# Reading a Nanobody's Interface with Tim10, Change by Change

The starting design is a 123-residue nanobody with no reliably predicted position on its target. That target is metazoan Tim10, a subunit of the mitochondrial import inner membrane translocase.

Target sequence: MDPLRAQQLAAELEVEMMADMYNRMTSACHRKCVPPHYKEAELSKGESVCLDRCVSKYLDIHERMGKKLTELSMQDEELMKRAQQSSGPV

Starting nanobody: EVKLVESGGGLVQPGGSLRLSCAASGGISFGYTMGWYRQTPGKQRDLVADISSGGSTNYGDSVKGRFTISRDNTKNTVYLQMNSLKPEDTAVYYCARIYYFVVGPFVVTFEYWGQGTQVTVSS

A model of the two together, with the target as the first chain:
């Protein structure tokens, strides 16, 4: 694969994955912090504080999980190397 | 294009302090873990400190209590305050921006690295 094309694909994938995370985070925090049965034009101070905290914790948890999975993935790396001649990336 | 530029390195006496800065061109506000790593010749890069986009920090054992990582999302900048410096802290310090993407039990990472800044601690 052309190195420039590979770099472009990686950048496009990063943006798509961040958009997906943003949508999932927004849905989770909206459900937690904004009651579904009550409608008002503006967020209350309590709703705003809840949303700020929810967003921060969501991002911290996501990044903590990413670090942990990276650590576990490296422990299994030797098995993946033994399998690398069977096919290309899956 | 993401570009990370480290600054603030130099020569300092043992017990002294330095503050490193890393300016990022591609933004750091959403979803990015920012980190400082260091490398001495012939060795792998070691984690010094990282900070999540939500503000949670993690430190290498040898620097806990002496170094403080922080981020200023309005300036797209991450900092490393280094106090009580020791000769063992001598290294090239690199800034990194990391995004973790988790798919079930699997992770894909997107990493960008700076060029590094030299820190030398000696008499």
């Amino acid at each position: 694969m052309d190195p420039l094309r590979a770099q472009q694909l990686a950048a496009e994938l990063e943006v798509e994955m961040m958009a997906d995370m943003y949508n999932r985070m927004t849905s989770a925090c909206h459900r937690k912090c904004v009651p579904p049965h009550y409608k008002e034009a503006e967020l209350s101070k309590g709703e705003s504080v809840c949303l700020d905290r929810c967003v921060s914790k969501y991002l911290d948890i996501h990044e903590r999980m990413g670090k942990k999975l990276t650590e576990l993935s490296m422990q299994d790396e030797e098995l993946m190397k033994r399998a690398q001649q069977s096919s290309g990336p899956v | 294009e993401v570009k990370l530029v480290e600054s603030g390195g130099g020569l300092v006496q043992p017990g002294g302090s330095l503050r490193l800065s890393c300016a990022a061109s591609g933004g750091i506000s959403f979803g990015y873990t920012m980190g400082w790593y260091r490398q001495t010749p012939g060795k792998q890069r070691d984690l010094v400190a990282d900070i999540s986009s939500g503000g949670s920090t993690n430190y290498g054992d040898s620097v806990k209590g002496r170094f403080t990582i922080s981020r200023d999302n309005t300036k797209n900048t991450v900092y490393l305050q280094m106090n009580s410096l020791k000769p063992e802290d001598t290294a090239v310090y690199y800034c990194a921006r990391i995004y973790y993407f988790v798919v079930g039990p699997f992770v894909v990472t997107f990493e960008y690295w700076g060029q590094g800044t030299q820190v030398t601690v000696s008499s």

All structures and binding changes here come from a computational model assessing predicted interfaces, and none is measured. Residues are numbered sequentially along each chain, without an antibody numbering scheme. Every change is made to the nanobody, and each variant is built on and compared with the running best, initially the starting design.

## Ser56Tyr

Q: Does Ser56Tyr in CDR2 improve recognition of the target?

A: No, predicted recognition is about the same. With either the small serine or the large aromatic ring, the nanobody's placement is too uncertain to assign contacts.

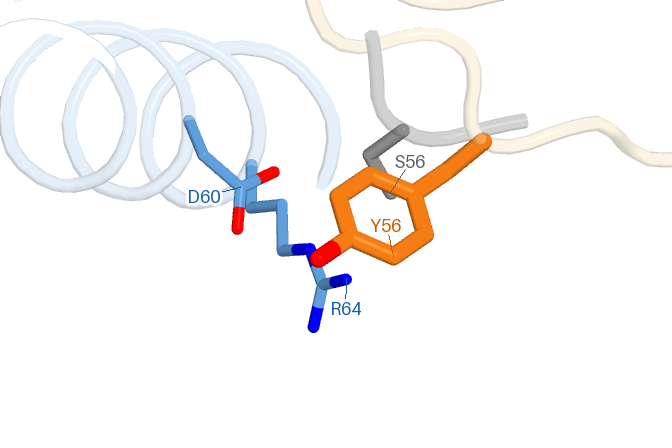
Ser56Tyr near target Asp60 and Arg64, with the old side chain gray, the new one orange and target residues blue. Each close-up shows one of several predicted models, with close polar atoms joined by dashes; only those that persist from model to model count as bonds in the text.

## Gly104Tyr

Q: Is the Gly104Tyr variant a stronger binder than the running best, or a weaker one?

A: Neither; it is predicted to bind equivalently. Glycine offers no side chain at this CDR3 position, whereas tyrosine rests against target Leu69, but that contact brings no clear advantage.

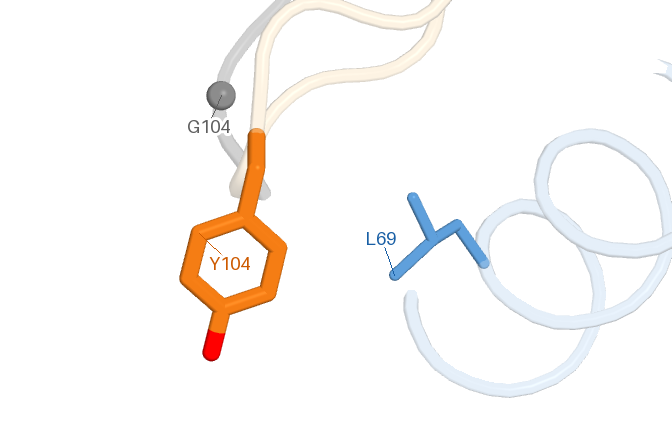
Gly104Tyr beside target Leu69.

## Phe101Met/Phe110Lys

Q: Is the Phe101Met/Phe110Lys variant a stronger binder?

A: No, it is expected to bind about as well. CDR3 trades aromatic rings for a flexible nonpolar chain and a positive charge, and the nanobody still has no dependable placement.

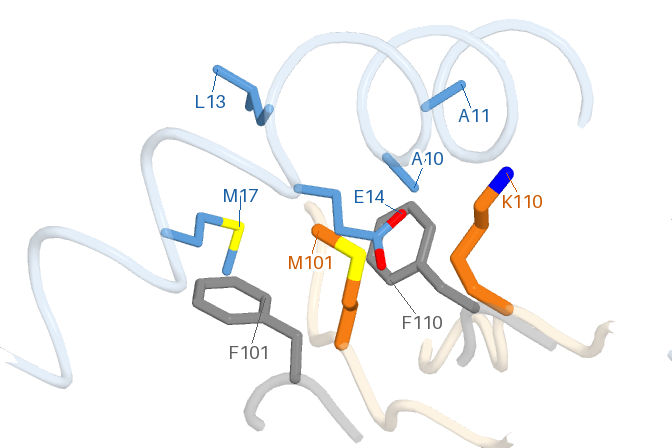
Phe101Met/Phe110Lys with target Ala10, Ala11, Leu13, Glu14 and Met17.

## Val102Arg

Q: Does Val102Arg confer improved recognition?

A: No, predicted recognition worsens. A compact hydrophobic residue in CDR3 becomes long and charged. Neither version is placed reliably, so contacts cannot explain the loss.

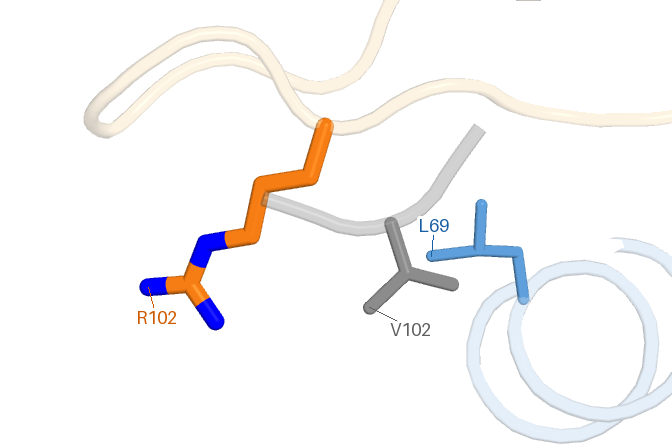
Val102Arg near target Leu69, with the old binder superimposed on the new pose.

## Tyr99Pro/Val102Pro

Q: Which better describes Tyr99Pro/Val102Pro: a stronger binder or a weaker one?

A: A weaker one, by prediction. Proline restricts the backbone and removes its amide hydrogen, which may distort CDR3. There are no trustworthy contacts to check this against, and neither change can be blamed alone.

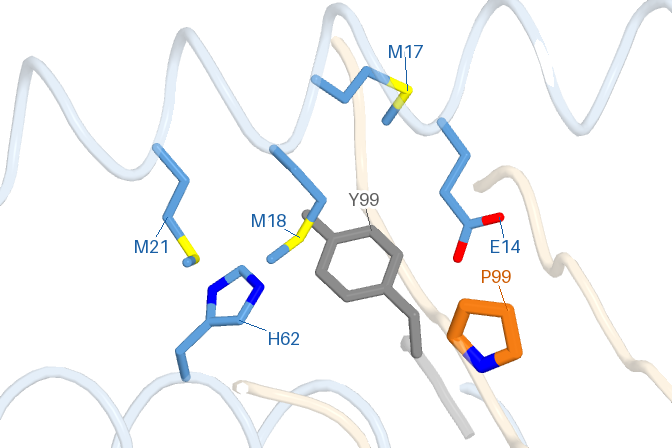
The Tyr99Pro change with target Glu14, Met17, Met18, Met21 and His62.

## Gly31Glu/Phe101Trp

Q: Is the Gly31Glu/Phe101Trp variant a stronger binder?

A: No, it is modelled as weaker. CDR1 gains a negative charge and CDR3 a bulkier ring, but the pose remains unresolved, as does the cause.

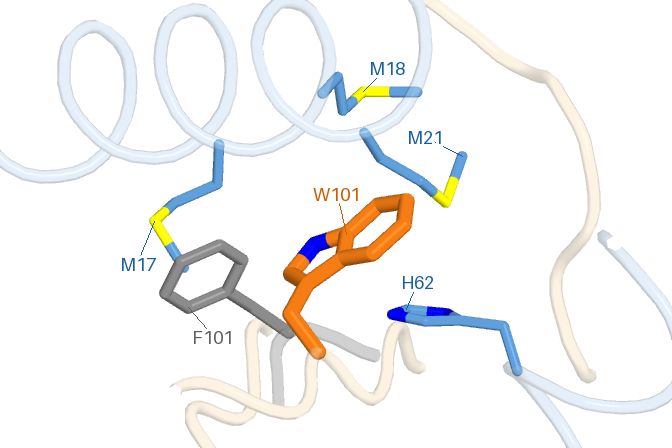
The Phe101Trp change with target Met17, Met18, Met21 and His62.

## Phe101His

Q: Does Phe101His improve recognition of the target?

A: Yes, predicted recognition improves greatly, and this becomes the running best. The previously uncertain complex now has a defined pose, in which CDR3's His101 lies against target Met17 and Met21 and hydrogen bonds to the Met17 backbone. Histidine keeps a flat ring while adding polar nitrogens, which probably suits a backbone group exposed among greasy side chains.

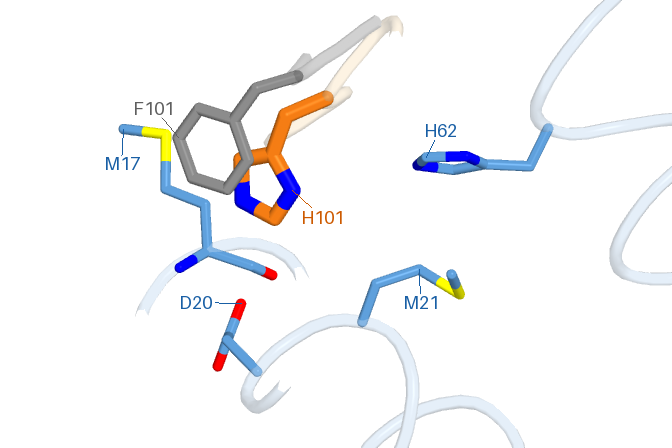
Phe101His with target Met17, Asp20, Met21 and His62.

## Phe30Val

Q: Does Phe30Val make a stronger binder than the running best, or a weaker one?

A: Neither; computed binding is about equal. In CDR1, Phe30 covers target Tyr22, Met25 and Leu59, and the smaller valine reaches all but Met25. Binder Tyr100 also loses a backbone hydrogen bond to target His62. A smaller hydrophobic group appears sufficient, but the change is not kept.

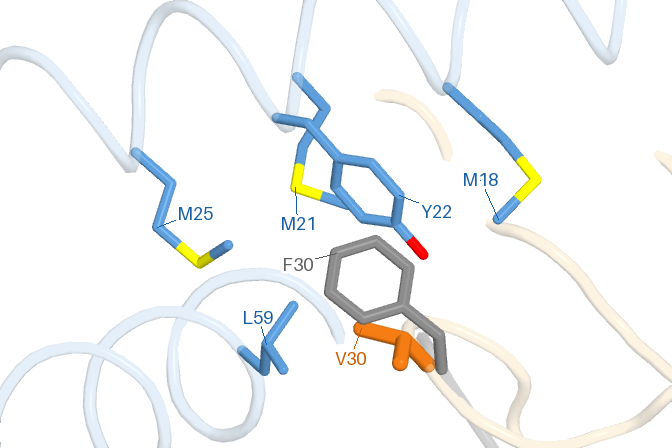
Phe30Val with target Met18, Met21, Tyr22, Met25 and Leu59.

## Ser53Glu

Q: Is the Ser53Glu variant a stronger binder?

A: No, it is predicted to be weaker. Ser53 in CDR2 holds target Glu63 through backbone and side-chain hydrogen bonds, while glutamate finds no lasting partner. Lost bonds and repulsion between like charges are plausible causes. New contacts of binder Ile28 with target Met18 and binder Tyr112 with target Glu14 do not compensate.

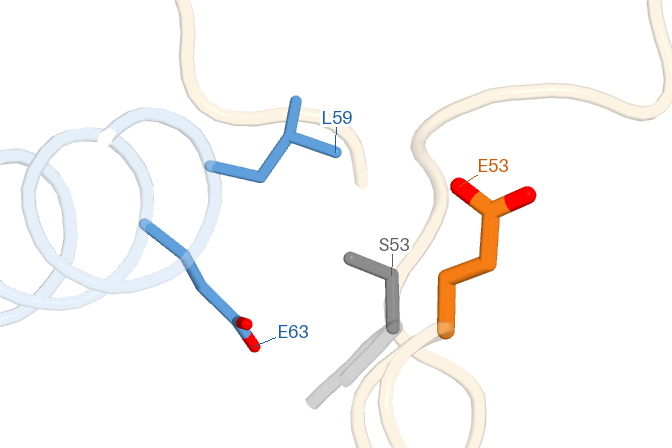
Ser53Glu with target Leu59 and Glu63.

## Phe110Ile

Q: Does Phe110Ile confer improved recognition?

A: No, predicted recognition worsens sharply. Phe110 in CDR3 spans Leu13, Glu14 and Met17 on a target helix. Isoleucine loses Leu13, suggesting that a branched chain cannot cover this surface as a broad ring does. Added packing between binder Tyr112 and target Glu14 does not rescue it.

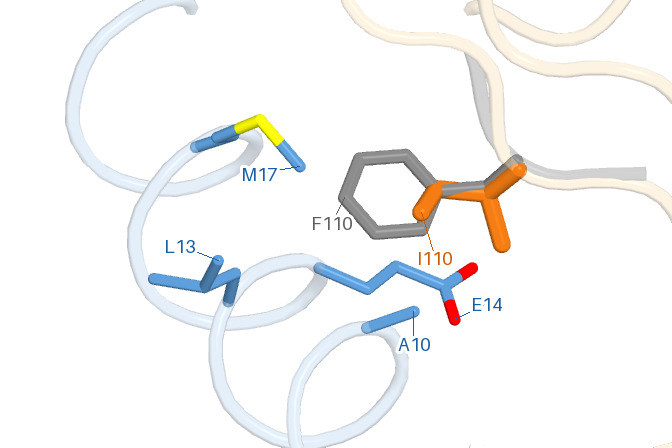
Phe110Ile with target Ala10, Leu13, Glu14 and Met17.

## Tyr32Thr/Ser52Thr

Q: Which better describes Tyr32Thr/Ser52Thr: a stronger binder or a weaker one?

A: A stronger one in the model, and both changes join the running best. In CDR1, Tyr32 hydrogen bonds to target Glu14 and leans on Met18, whereas Thr32 only grazes target Met18 and Glu63. CDR2 moves the other way: Ser52 merely brushes target Asp60 and Glu63, while Thr52 hydrogen bonds to the former and packs against the latter.

Elsewhere, binder Ile28 meets target Met18, and binder Thr33 and Ser56 gain hydrogen bonds to target Glu63 and Arg64, respectively. Binder Tyr100 loses its backbone bond to target His62. Small hydroxyl-bearing residues may fit this charged patch better, though the credit belongs to the pair.

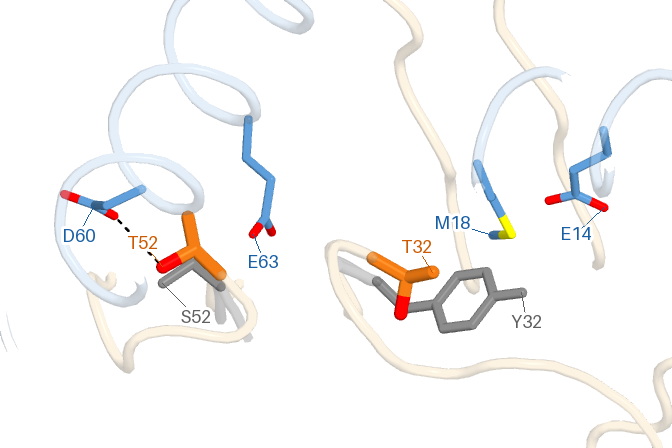
Tyr32Thr/Ser52Thr with target Glu14, Met18, Asp60 and Glu63.

## Gly54Pro

Q: Is the Gly54Pro variant a stronger binder?

A: Yes, it is predicted to be stronger and becomes the running best. Gly54 in CDR2 hardly reaches target Glu63, while proline's ring settles against target Ser56, Leu59 and Asp60. It probably adds packing surface and may stiffen the loop. Binder Thr109 gains a hydrogen bond to target Thr70, as binder Ser56 loses its bond to target Arg64.

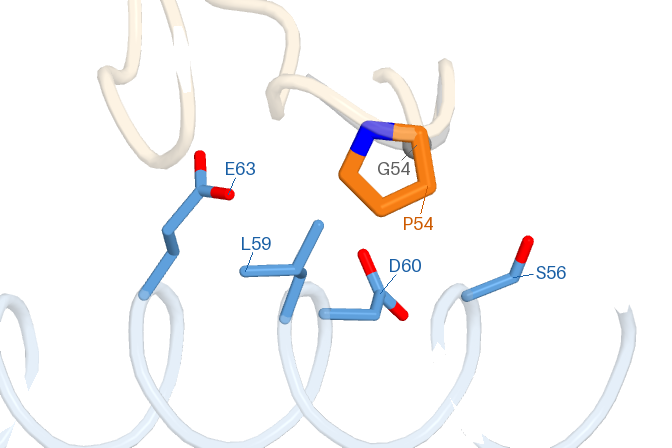
Gly54Pro with target Ser56, Leu59, Asp60 and Glu63.

## Phe110Leu

Q: Does Phe110Leu improve recognition of the target?

A: No, modelled recognition worsens. Like isoleucine, leucine keeps target Glu14 and Met17 but misses Leu13, and new packing of binder Tyr100 against target Thr70 does not make up the difference. Hydrophobicity alone seems insufficient here.

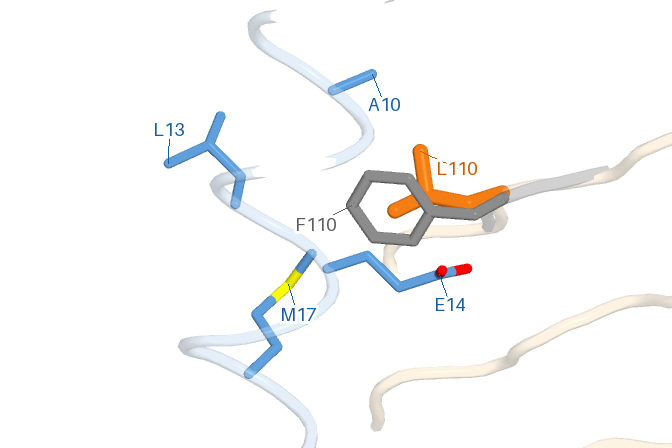
Phe110Leu with target Ala10, Leu13, Glu14 and Met17.

## His101Phe

Q: Is the His101Phe variant stronger than the running best, or weaker?

A: Far weaker, by prediction. The restored phenylalanine touches target Met17 and Met18 but cannot hydrogen bond to the Met17 backbone. Binder Arg97 also loses its salt bridge with target Glu14, and binder Tyr99 comes away from target Met17 and His62. Although binder Tyr100 and Tyr112 gain contacts, the pattern suggests that histidine helps seat the surrounding CDR3 loop.

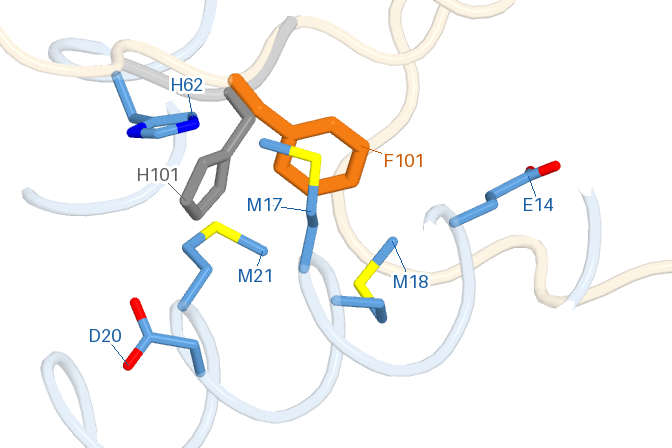
His101Phe with target Glu14, Met17, Met18, Asp20, Met21 and His62.

## Phe110Gln

Q: Is the Phe110Gln variant a stronger binder?

A: No, its computed binding is much weaker. Polar glutamine retains target Glu14 but gives up Leu13 and Met17, the hydrophobic part of the site. Binder Thr109 gains packing against target Thr70, yet binder Arg97 again loses its salt bridge, and binder Tyr99 its hold on target Met17 and His62. The ring may therefore support other parts of CDR3 too.

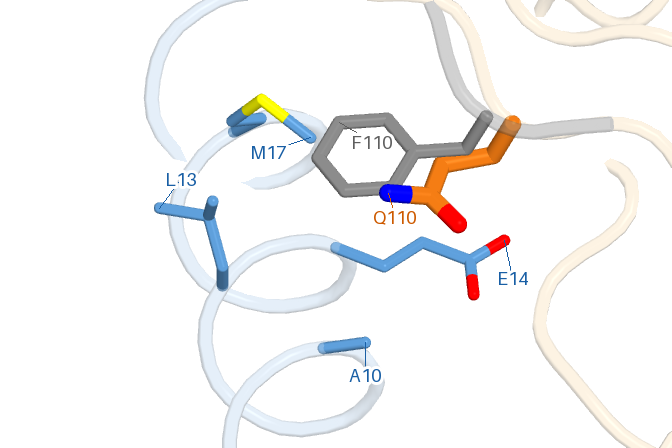
Phe110Gln with target Ala10, Leu13, Glu14 and Met17.

## Tyr112Glu

Q: Does Tyr112Glu confer improved recognition?

A: No, predicted recognition is essentially unaffected, so tyrosine stays. At the end of CDR3, Tyr112 hydrogen bonds to target Glu14, whereas glutamate makes no consistent contact. Binder Thr52 meanwhile gains packing against target Asp60. The tyrosine's bond appears dispensable.

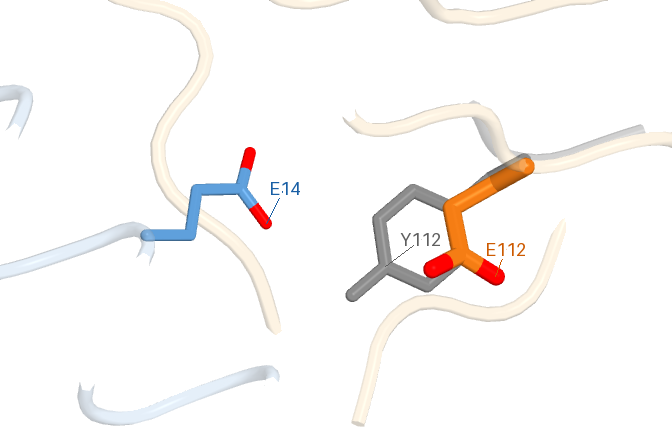
Tyr112Glu with target Glu14.

## Phe30Val revisited

Q: On the current running best, does Phe30Val strengthen binding or weaken it?

A: Neither; predicted binding is again equivalent, and phenylalanine stays. Phe30 now touches target Met21, Tyr22, Met25 and Leu59. Valine keeps the Leu59 packing and makes a backbone hydrogen bond to Tyr22, while binder Tyr100 reaches target Thr70. These gains may offset the lost surface.

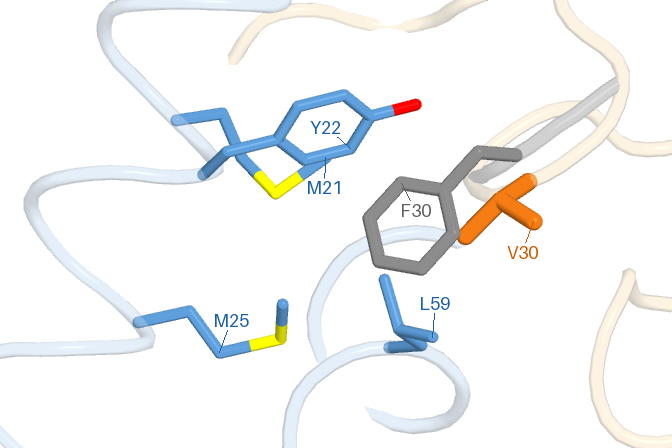
Phe30Val with target Met21, Tyr22, Met25 and Leu59.

## The final design: Tyr32Thr/Ser52Thr/Gly54Pro/Phe101His

The best design overall is the one completed by Gly54Pro. It has a confidently modelled interface and is predicted to bind far better than the start.

Final nanobody: EVKLVESGGGLVQPGGSLRLSCAASGGISFGTTMGWYRQTPGKQRDLVADITSPGSTNYGDSVKGRFTISRDNTKNTVYLQMNSLKPEDTAVYYCARIYYHVVGPFVVTFEYWGQGTQVTVSS

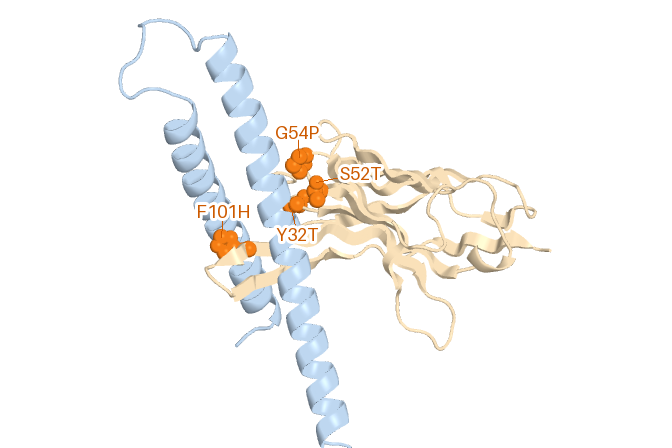
The final complex, with Tim10 pale blue, the nanobody pale orange and side chains that differ from the start as orange spheres.

## What Tim10 wants from a binder

Along the target's helical stretch from Leu13 to Met18, the predictions favor specific rings in CDR3. Binder position 101 does best with histidine, which combines packing with a hydrogen bond to the target's Met17 backbone. Position 110 does best with phenylalanine, broad enough to reach target Leu13. Around them, binder Tyr99 bridges target Met17 and His62, and binder Arg97 pairs with target Glu14. Binder Val102 and Val107 add hydrophobic contact with target Leu69.

Around target Asp60 and Glu63, the predictions favor compact side chains: hydrogen-bonding serine at binder position 53, proline at 54, and threonine at 52, which is tested only alongside Thr32. Binder positions 30 and 112 are more forgiving, accepting valine and glutamate respectively.

The changes to avoid in this modelled interface are an acidic residue facing target Glu63, a ring at binder position 101 that cannot hydrogen bond, and a smaller aliphatic or polar replacement for binder Phe110.